The target was a putative MarR family transcriptional regulator from Gordonia.

Target sequence: MSAARPTVELAAALFDLLTHTLERRTRELSIGGTATLFTLWRGGPRRATTLAAIEGVTPPTMTALITSLERDGLVERRVDPDDRRASLVALTESGKAYIEARREAHIAQLVAGIDDLPPALRSELTSAADAVAALAHRLGDT

Starting nanobody, numbered sequentially along the chain: DVQLQESGGGLVQAGGSLRLSCAASGSIDSLGVVGWWRQAPGKEREFVARIFLGVIKYLADSVKGRFTISIDSAENTLALQMNRLKPEDTAVYYCFAVKGDLYWGQGTQVTVSS

A model of the two together, with the target as the first chain:
Amino acid sequence: MSAARPTVELAAALFDLLTHTLERRTRELSIGGTATLFTLWRGGPRRATTLAAIEGVTPPTMTALITSLERDGLVERRVDPDDRRASLVALTESGKAYIEARREAHIAQLVAGIDDLPPALRSELTSAADAVAALAHRLGDT
Amino acid sequence: DVQLQESGGGLVQAGGSLRLSCAASGSIDSLGVVGWWRQAPGKEREFVARIFLGVIKYLADSVKGRFTISIDSAENTLALQMNRLKPEDTAVYYCFAVKGDLYWGQGTQVTVSS
């Protein structure tokens, strides 16, 4: 119990931080559209059926999202090099720029918050950056 | 709420230059991400350039080496210097910012004649 308490406290703090910074619906894209762009940004081109499974939506719902993103110039369809009967959904240059700008805005918000901390706390957070990145990587592999 | 207003558009011959400006209702340094997109007639809006944290700059491949993006802190404006303009650069240019949500200006027309 007490040996695990600092880890539980850290995990709770990270969870609370995430809940304050989570992406919400925007005037331009639904939550599903933004999530789809992030999935493509992280993992590269994917089949629409794979995207539907990842996002937890029906195939017709994912088809509608992809069609909307394609009409906005944010994604495109490509022939799957491993199966020429199938197509992949991929980010365009503009789609990549869109999702990267949104990620960068969240980073800027965090930078402003970190810069407002007392110097000792700011130093503790920056010294932990590699550990946090390693955790994010490990969680992304599961 | 962020309000953005572009200026500096106009008609220019191919090979010429224009400088676009974008004024923001609040401090441009507080926005985190600011930049430019453009939309040619009959096409989707496309990325042109952005600045992240006032220092990290990204430009679309089609404009690298010809366009420069910068912030004028004293004037509180975002600028796009466009050199060696081509007819393909003809578009409405939109200033954009990201602060929780995306905000767009009204756009300024750039027309490059051959």

All the structures and binding effects described here were predicted by computation, and none was measured.

The first step changed phenylalanine 52 to leucine in the binder's CDR2, where the ring had rested against target Glu104 and Ile107. The variant was predicted to be a far poorer binder than the parent, which was still the starting design. It could not be placed reliably on the target. Leucine is hydrophobic too, so the result suggested that this patch of helix needed the breadth or flatness of a ring.

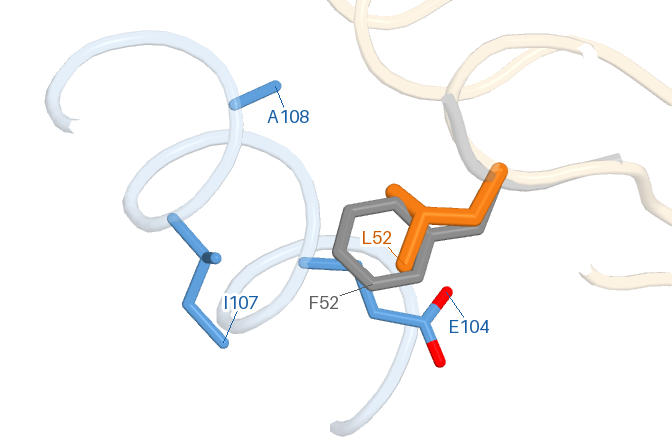
Phenylalanine 52 to leucine, laid onto the parent's pose, with the old side chain in gray, the new one in orange and target Glu104, Ile107 and Ala108 in blue. Here and below, any dashes link polar atoms that lie close in one sampled model; the text goes by what most predictions agree on, which may be fewer bonds.

The next step took phenylalanine 52 to glycine, removing the side chain that covered target Glu104 and Ile107. This left the nanobody a much weaker binder in the prediction, with no dependable pose. Glycine probably uncovered the nonpolar surface of Ile107 and may also have loosened CDR2.

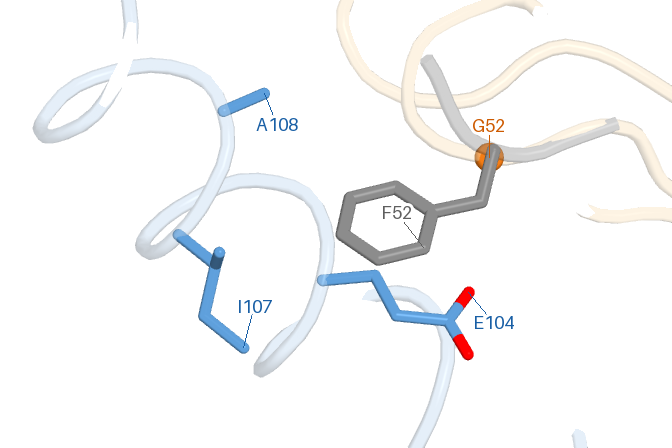
Phenylalanine 52 to glycine, laid onto the parent's pose, beside target Glu104, Ile107 and Ala108.

In CDR3, aspartate 101 was mutated to glutamate. The aspartate had lain against Thr26 and Arg27 in a target loop, forming a salt bridge with the arginine. Predicted binding was essentially unchanged, and the parent was kept. The glutamate only grazed Arg27, and binder Leu102 lost its contact with target Tyr98. Since the bridge disappeared at no clear cost, it was probably a minor contributor, as exposed ion pairs often are.

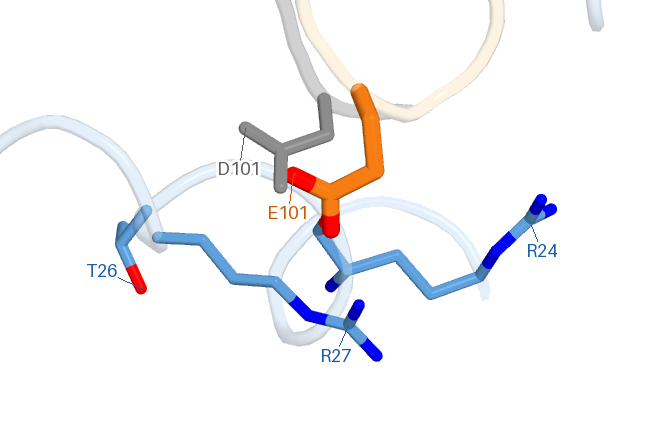
Aspartate 101 to glutamate, with target Arg24, Thr26 and Arg27.

Back in CDR2, leucine 53 was changed to phenylalanine at a position that leaned on target Ala108. The model made this a far poorer binder than the parent and found no convincing arrangement for the complex. A helical alanine lets a neighboring side chain come close to the backbone, and a rigid ring may have been too bulky for the space that leucine filled.

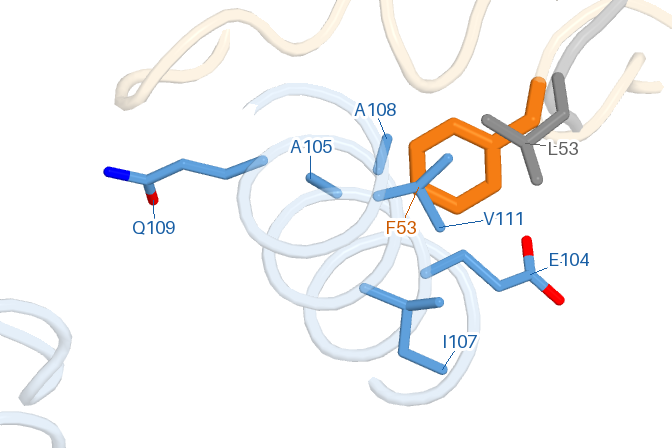
Leucine 53 to phenylalanine, laid onto the parent's pose, near target Glu104, Ala105, Ile107, Ala108, Gln109 and Val111.

The following step mutated valine 33 to alanine in CDR1. The valine had nestled among target Ala101, Glu104 and Ala105. The mutation left a much weaker predicted binder, whose position on the target was uncertain. With small alanines on the target side, the binder presumably had to supply the volume, and trimming the valine would have left a gap.

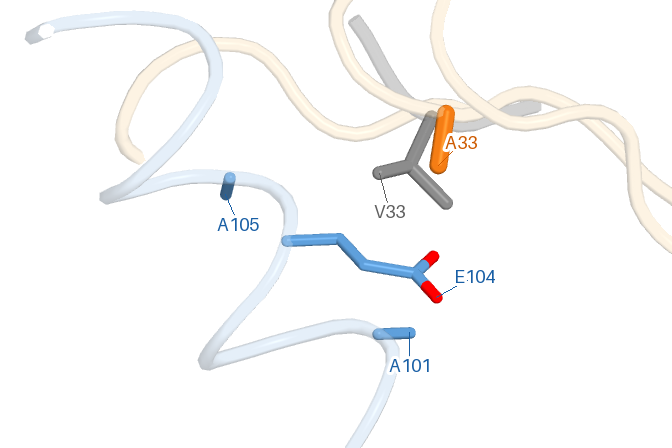
Valine 33 to alanine, facing target Ala101, Glu104 and Ala105.

Isoleucine 56 was then changed to threonine, at a CDR2 position that had no lasting contact with the target. Predicted binding improved, and this variant became the parent. The threonine made no lasting contact either, so the contacts did not explain the gain. A more polar residue that keeps isoleucine's branching may have suited the loop's shape or its exposure to water.

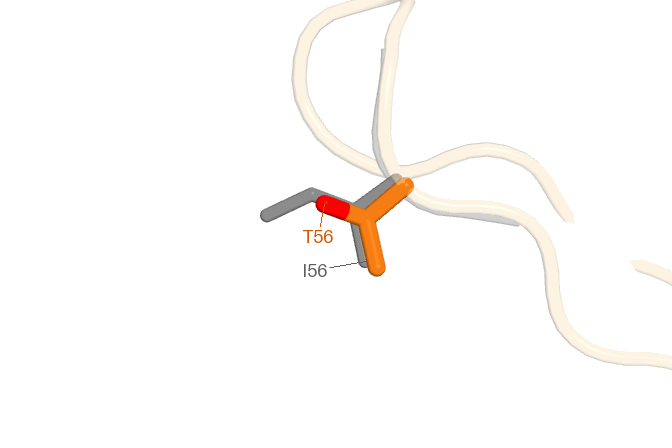
Isoleucine 56 to threonine, with no target residue near enough to be drawn.

On this Thr56 parent, leucine 102 was mutated to glycine in CDR3, where the leucine had pressed against target Tyr98 and Arg102. The variant was expected to bind less well than the parent. The glycine only brushed target Arg27, Glu28 and Arg102. Binder Gly100 gained a backbone hydrogen bond to target Arg102, while binder Arg45 lost a salt bridge it had made with target Glu28 in this parent. The new hydrogen bond apparently could not replace the hydrophobic cover on Tyr98.

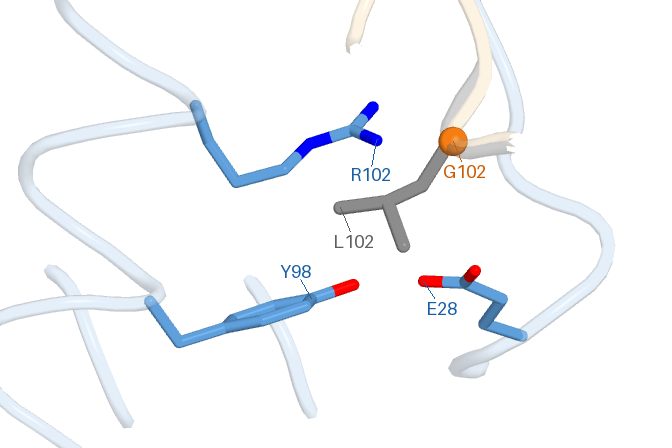
Leucine 102 to glycine, with target Glu28, Tyr98 and Arg102.

The next mutation was glycine 32 to tyrosine in CDR1, where the glycine had only skimmed target Ala108. It left the nanobody a far weaker binder by prediction, and no reliable complex emerged. The light contact had probably reflected a close approach of the loop's backbone to the helix, with little room for a ring between them.

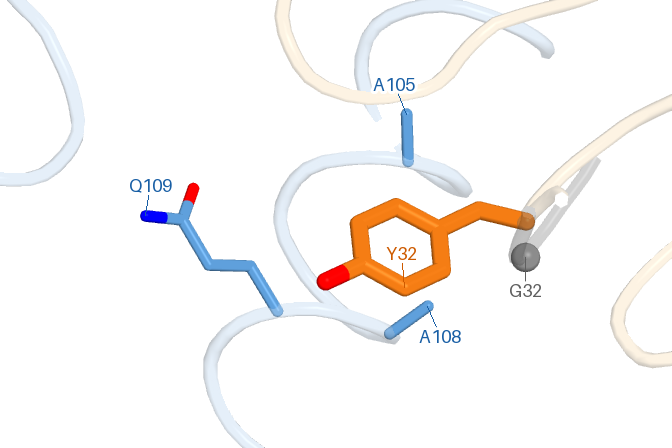
Glycine 32 to tyrosine, near target Ala105, Ala108 and Gln109.

Another step at that spot beside target Ala108 changed glycine 32 to leucine. Computed binding was severely impaired, and the pose was again unresolved. A nonpolar side chain might be expected to suit an alanine-rich surface, but only if it fits. Either space was lacking, or CDR1 relied on a backbone conformation that glycine adopts more easily than other residues.

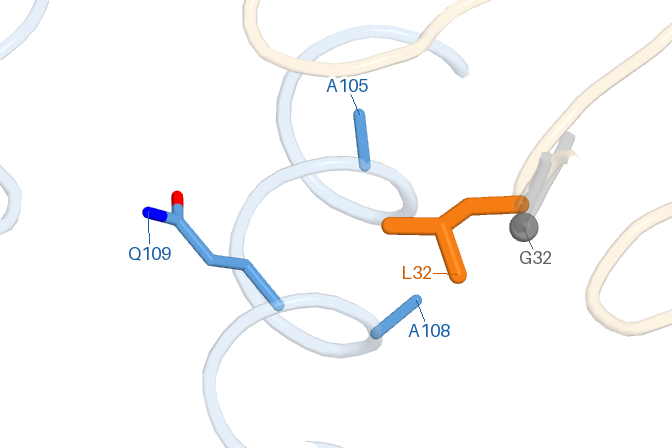
Glycine 32 to leucine, near target Ala105, Ala108 and Gln109.

In CDR3, tyrosine 103 was mutated to glycine, removing a ring that had lain against target Arg27. The variant was predicted to be on par with the parent and was not carried forward. The glycine had no persistent target contact, and the salt bridge from binder Arg45 to target Glu28 was lost. Together with the glutamate at binder position 101, this suggested that individual contacts with Arg27 counted for little. It also made the loss of the Arg45 bridge a less likely explanation for the earlier result at binder position 102.

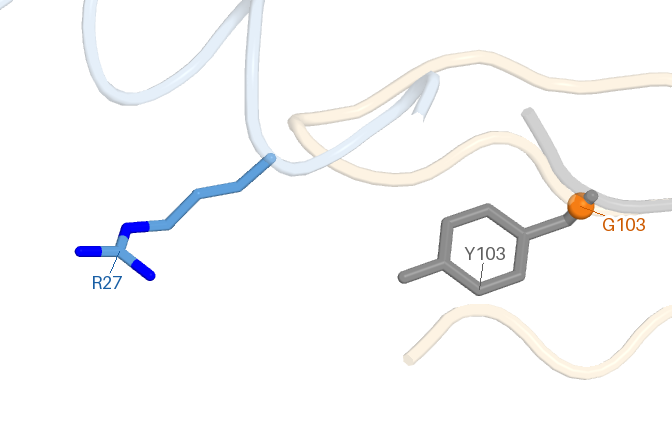
Tyrosine 103 to glycine, beside target Arg27.

Phenylalanine 52 to serine put a small polar residue where the binder's ring had met target Glu104 and Ile107. This left a much weaker predicted binder that had no well-defined place on the target. A hydroxyl can in principle hydrogen bond to glutamate, but serine, like leucine and glycine, presumably could not reproduce the ring's broad contact.

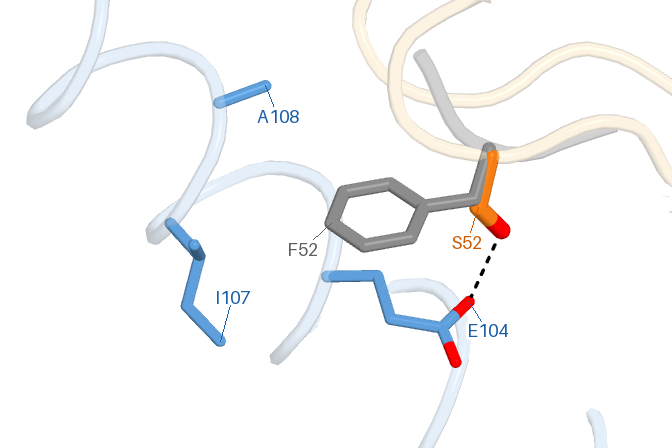
Phenylalanine 52 to serine, laid onto the parent's pose, beside target Glu104, Ile107 and Ala108.

The next step changed valine 98 to isoleucine in CDR3. The valine had touched only Ala105 on the target. Modelled binding improved, and the variant became the parent, now carrying Thr56 and Ile98. The isoleucine kept the contact with Ala105 and also reached target Ala101 and Arg102. Its extra carbon probably filled spare room along the helix, extending the packing while preserving the branched shape of valine.

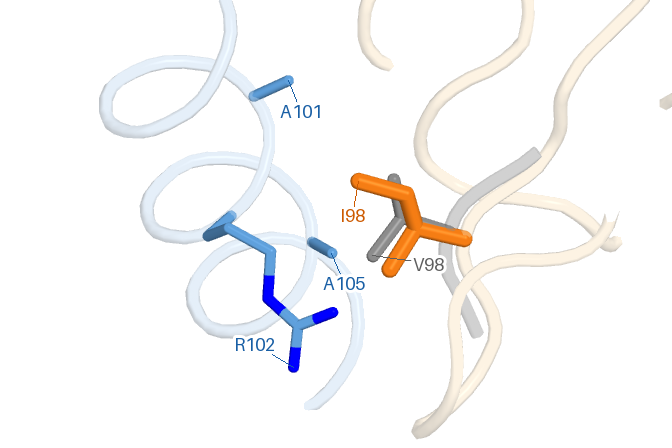
Valine 98 to isoleucine, against target Ala101, Arg102 and Ala105.

Valine 33 was then mutated to leucine. In the new parent, this CDR1 valine sat against target Glu104 and Ala105. The variant was predicted to be a far poorer binder than the parent, and its docking was uncertain. Both the smaller alanine and the larger leucine had now fared badly, which pointed to a site closely matched to valine's size and branching. The room found at binder position 98 apparently did not extend to this position, although both faced Ala105.

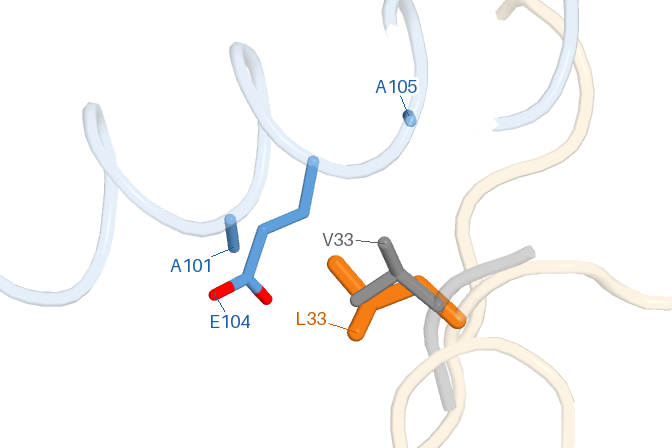
Valine 33 to leucine, facing target Ala101, Glu104 and Ala105.

In CDR2, tyrosine 58 was changed to asparagine. The tyrosine had both hydrogen bonded to target Glu104 and rested against it. The mutation left a far weaker binder in the model, without a trustworthy pose. Asparagine can donate hydrogen bonds, but it was probably too short to reach the glutamate, and it lacked the ring. This step could not separate the value of the bond from that of the packing.

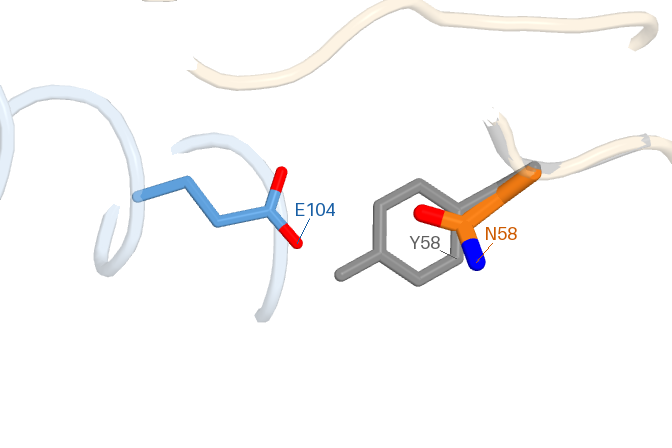
Tyrosine 58 to asparagine, laid onto the parent's pose, with target Glu104.

Glycine 32 to valine placed a compact, branched side chain at the binder's glancing contact with target Ala108. Predicted binding was heavily impaired, and the nanobody could not be positioned with confidence. Valine was the smallest of the replacements tried here, which strengthened the inference that the site needed glycine's lack of bulk or its backbone freedom.

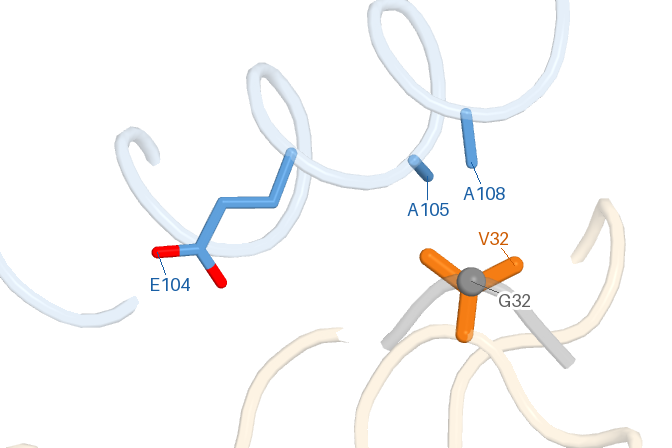
Glycine 32 to valine, near target Glu104, Ala105 and Ala108.

Phenylalanine 52 to arginine introduced a positive charge where the binder's ring had covered target Glu104 and Ile107. The variant was expected to bind far more poorly than the parent and gave no credible pose. Although arginine could complement the glutamate, binder Arg50 had already been paired with it in the starting design, and a flexible, charged chain would make a poor cover for isoleucine. The loss of the aromatic ring was the simplest explanation for all the results at this position.

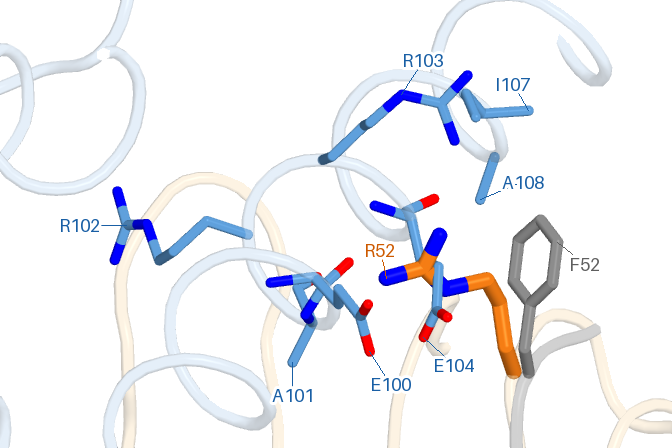
Phenylalanine 52 to arginine, laid onto the parent's pose, along the target helix from Glu100 to Ala108, including Glu104 and Ile107.

In CDR3, leucine 102 was mutated to methionine. In this parent, the leucine's only steady partner was target Tyr98. The mutation left the nanobody a stronger predicted binder and was kept. Methionine touched the same tyrosine, so no new partner accounted for the gain. Its flexible, sulfur-containing chain may have fitted the aromatic ring better, which agreed with the cost of removing the side chain altogether.

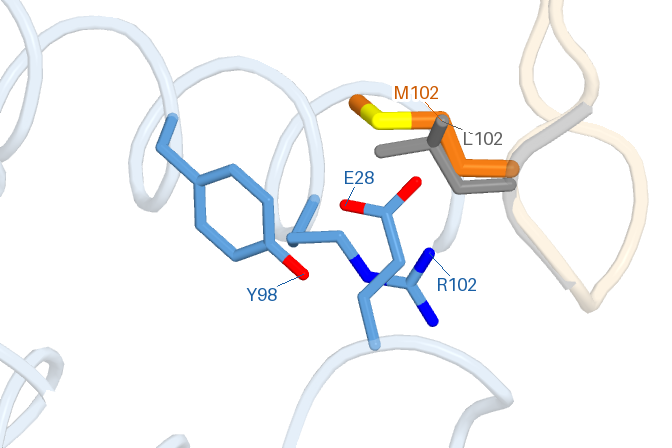
Leucine 102 to methionine, with target Glu28, Tyr98 and Arg102.

That variant was the best design overall, combining isoleucine 56 to threonine, valine 98 to isoleucine and leucine 102 to methionine. It was predicted to bind far better than the starting nanobody, although its modelled interface was only moderately certain.

Final sequence: DVQLQESGGGLVQAGGSLRLSCAASGSIDSLGVVGWWRQAPGKEREFVARIFLGVTKYLADSVKGRFTISIDSAENTLALQMNRLKPEDTAVYYCFAIKGDMYWGQGTQVTVSS

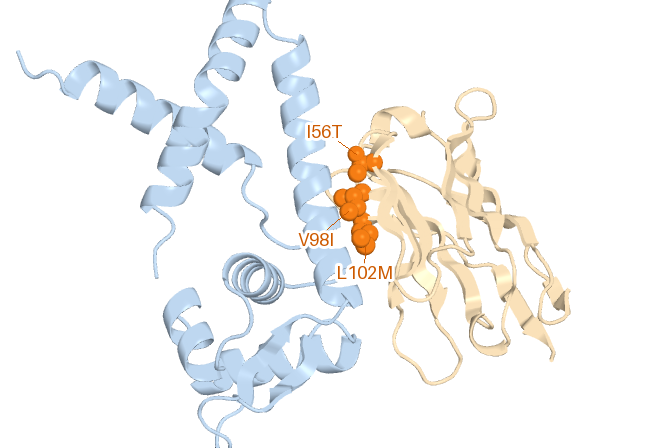
The whole final complex, with the target in pale blue, the binder in pale orange and the side chains that differ from the start as orange spheres.

The predictions favored a binder closely fitted to the target's helical surface from Ser94 to Ala108. The most sensitive binder positions lay opposite Glu104 through Ala108: an aromatic ring at 52 over Glu104 and Ile107, tyrosine at 58 to meet Glu104, valine at 33 against Ala105, and leucine at 53 and glycine at 32 beside Ala108. Gains came from modest changes, namely isoleucine at binder position 98 across target Ala101, Arg102 and Ala105, methionine at 102 against target Tyr98, and threonine at 56, away from the contact surface.

Several other binder residues supported the final model but were never mutated, so their importance remained untested. Arg50 formed salt bridges with target Glu100 and Glu104, while Trp37 and Phe47 lay against the helix around target Ser94. Glu44 touched target Asp72 and Gly73, and Trp104 hydrogen bonded to target Glu28. Asp61 made a backbone hydrogen bond to target Glu93, despite bringing like charges close together.

Binder positions 101 and 103, facing target Arg27, tolerated the changes tried but gained nothing from them. The predictions argued against adding bulk at binder positions 32 and 53, resizing Val33, giving up the rings at 52 and 58, or stripping the hydrophobic side chain from 102.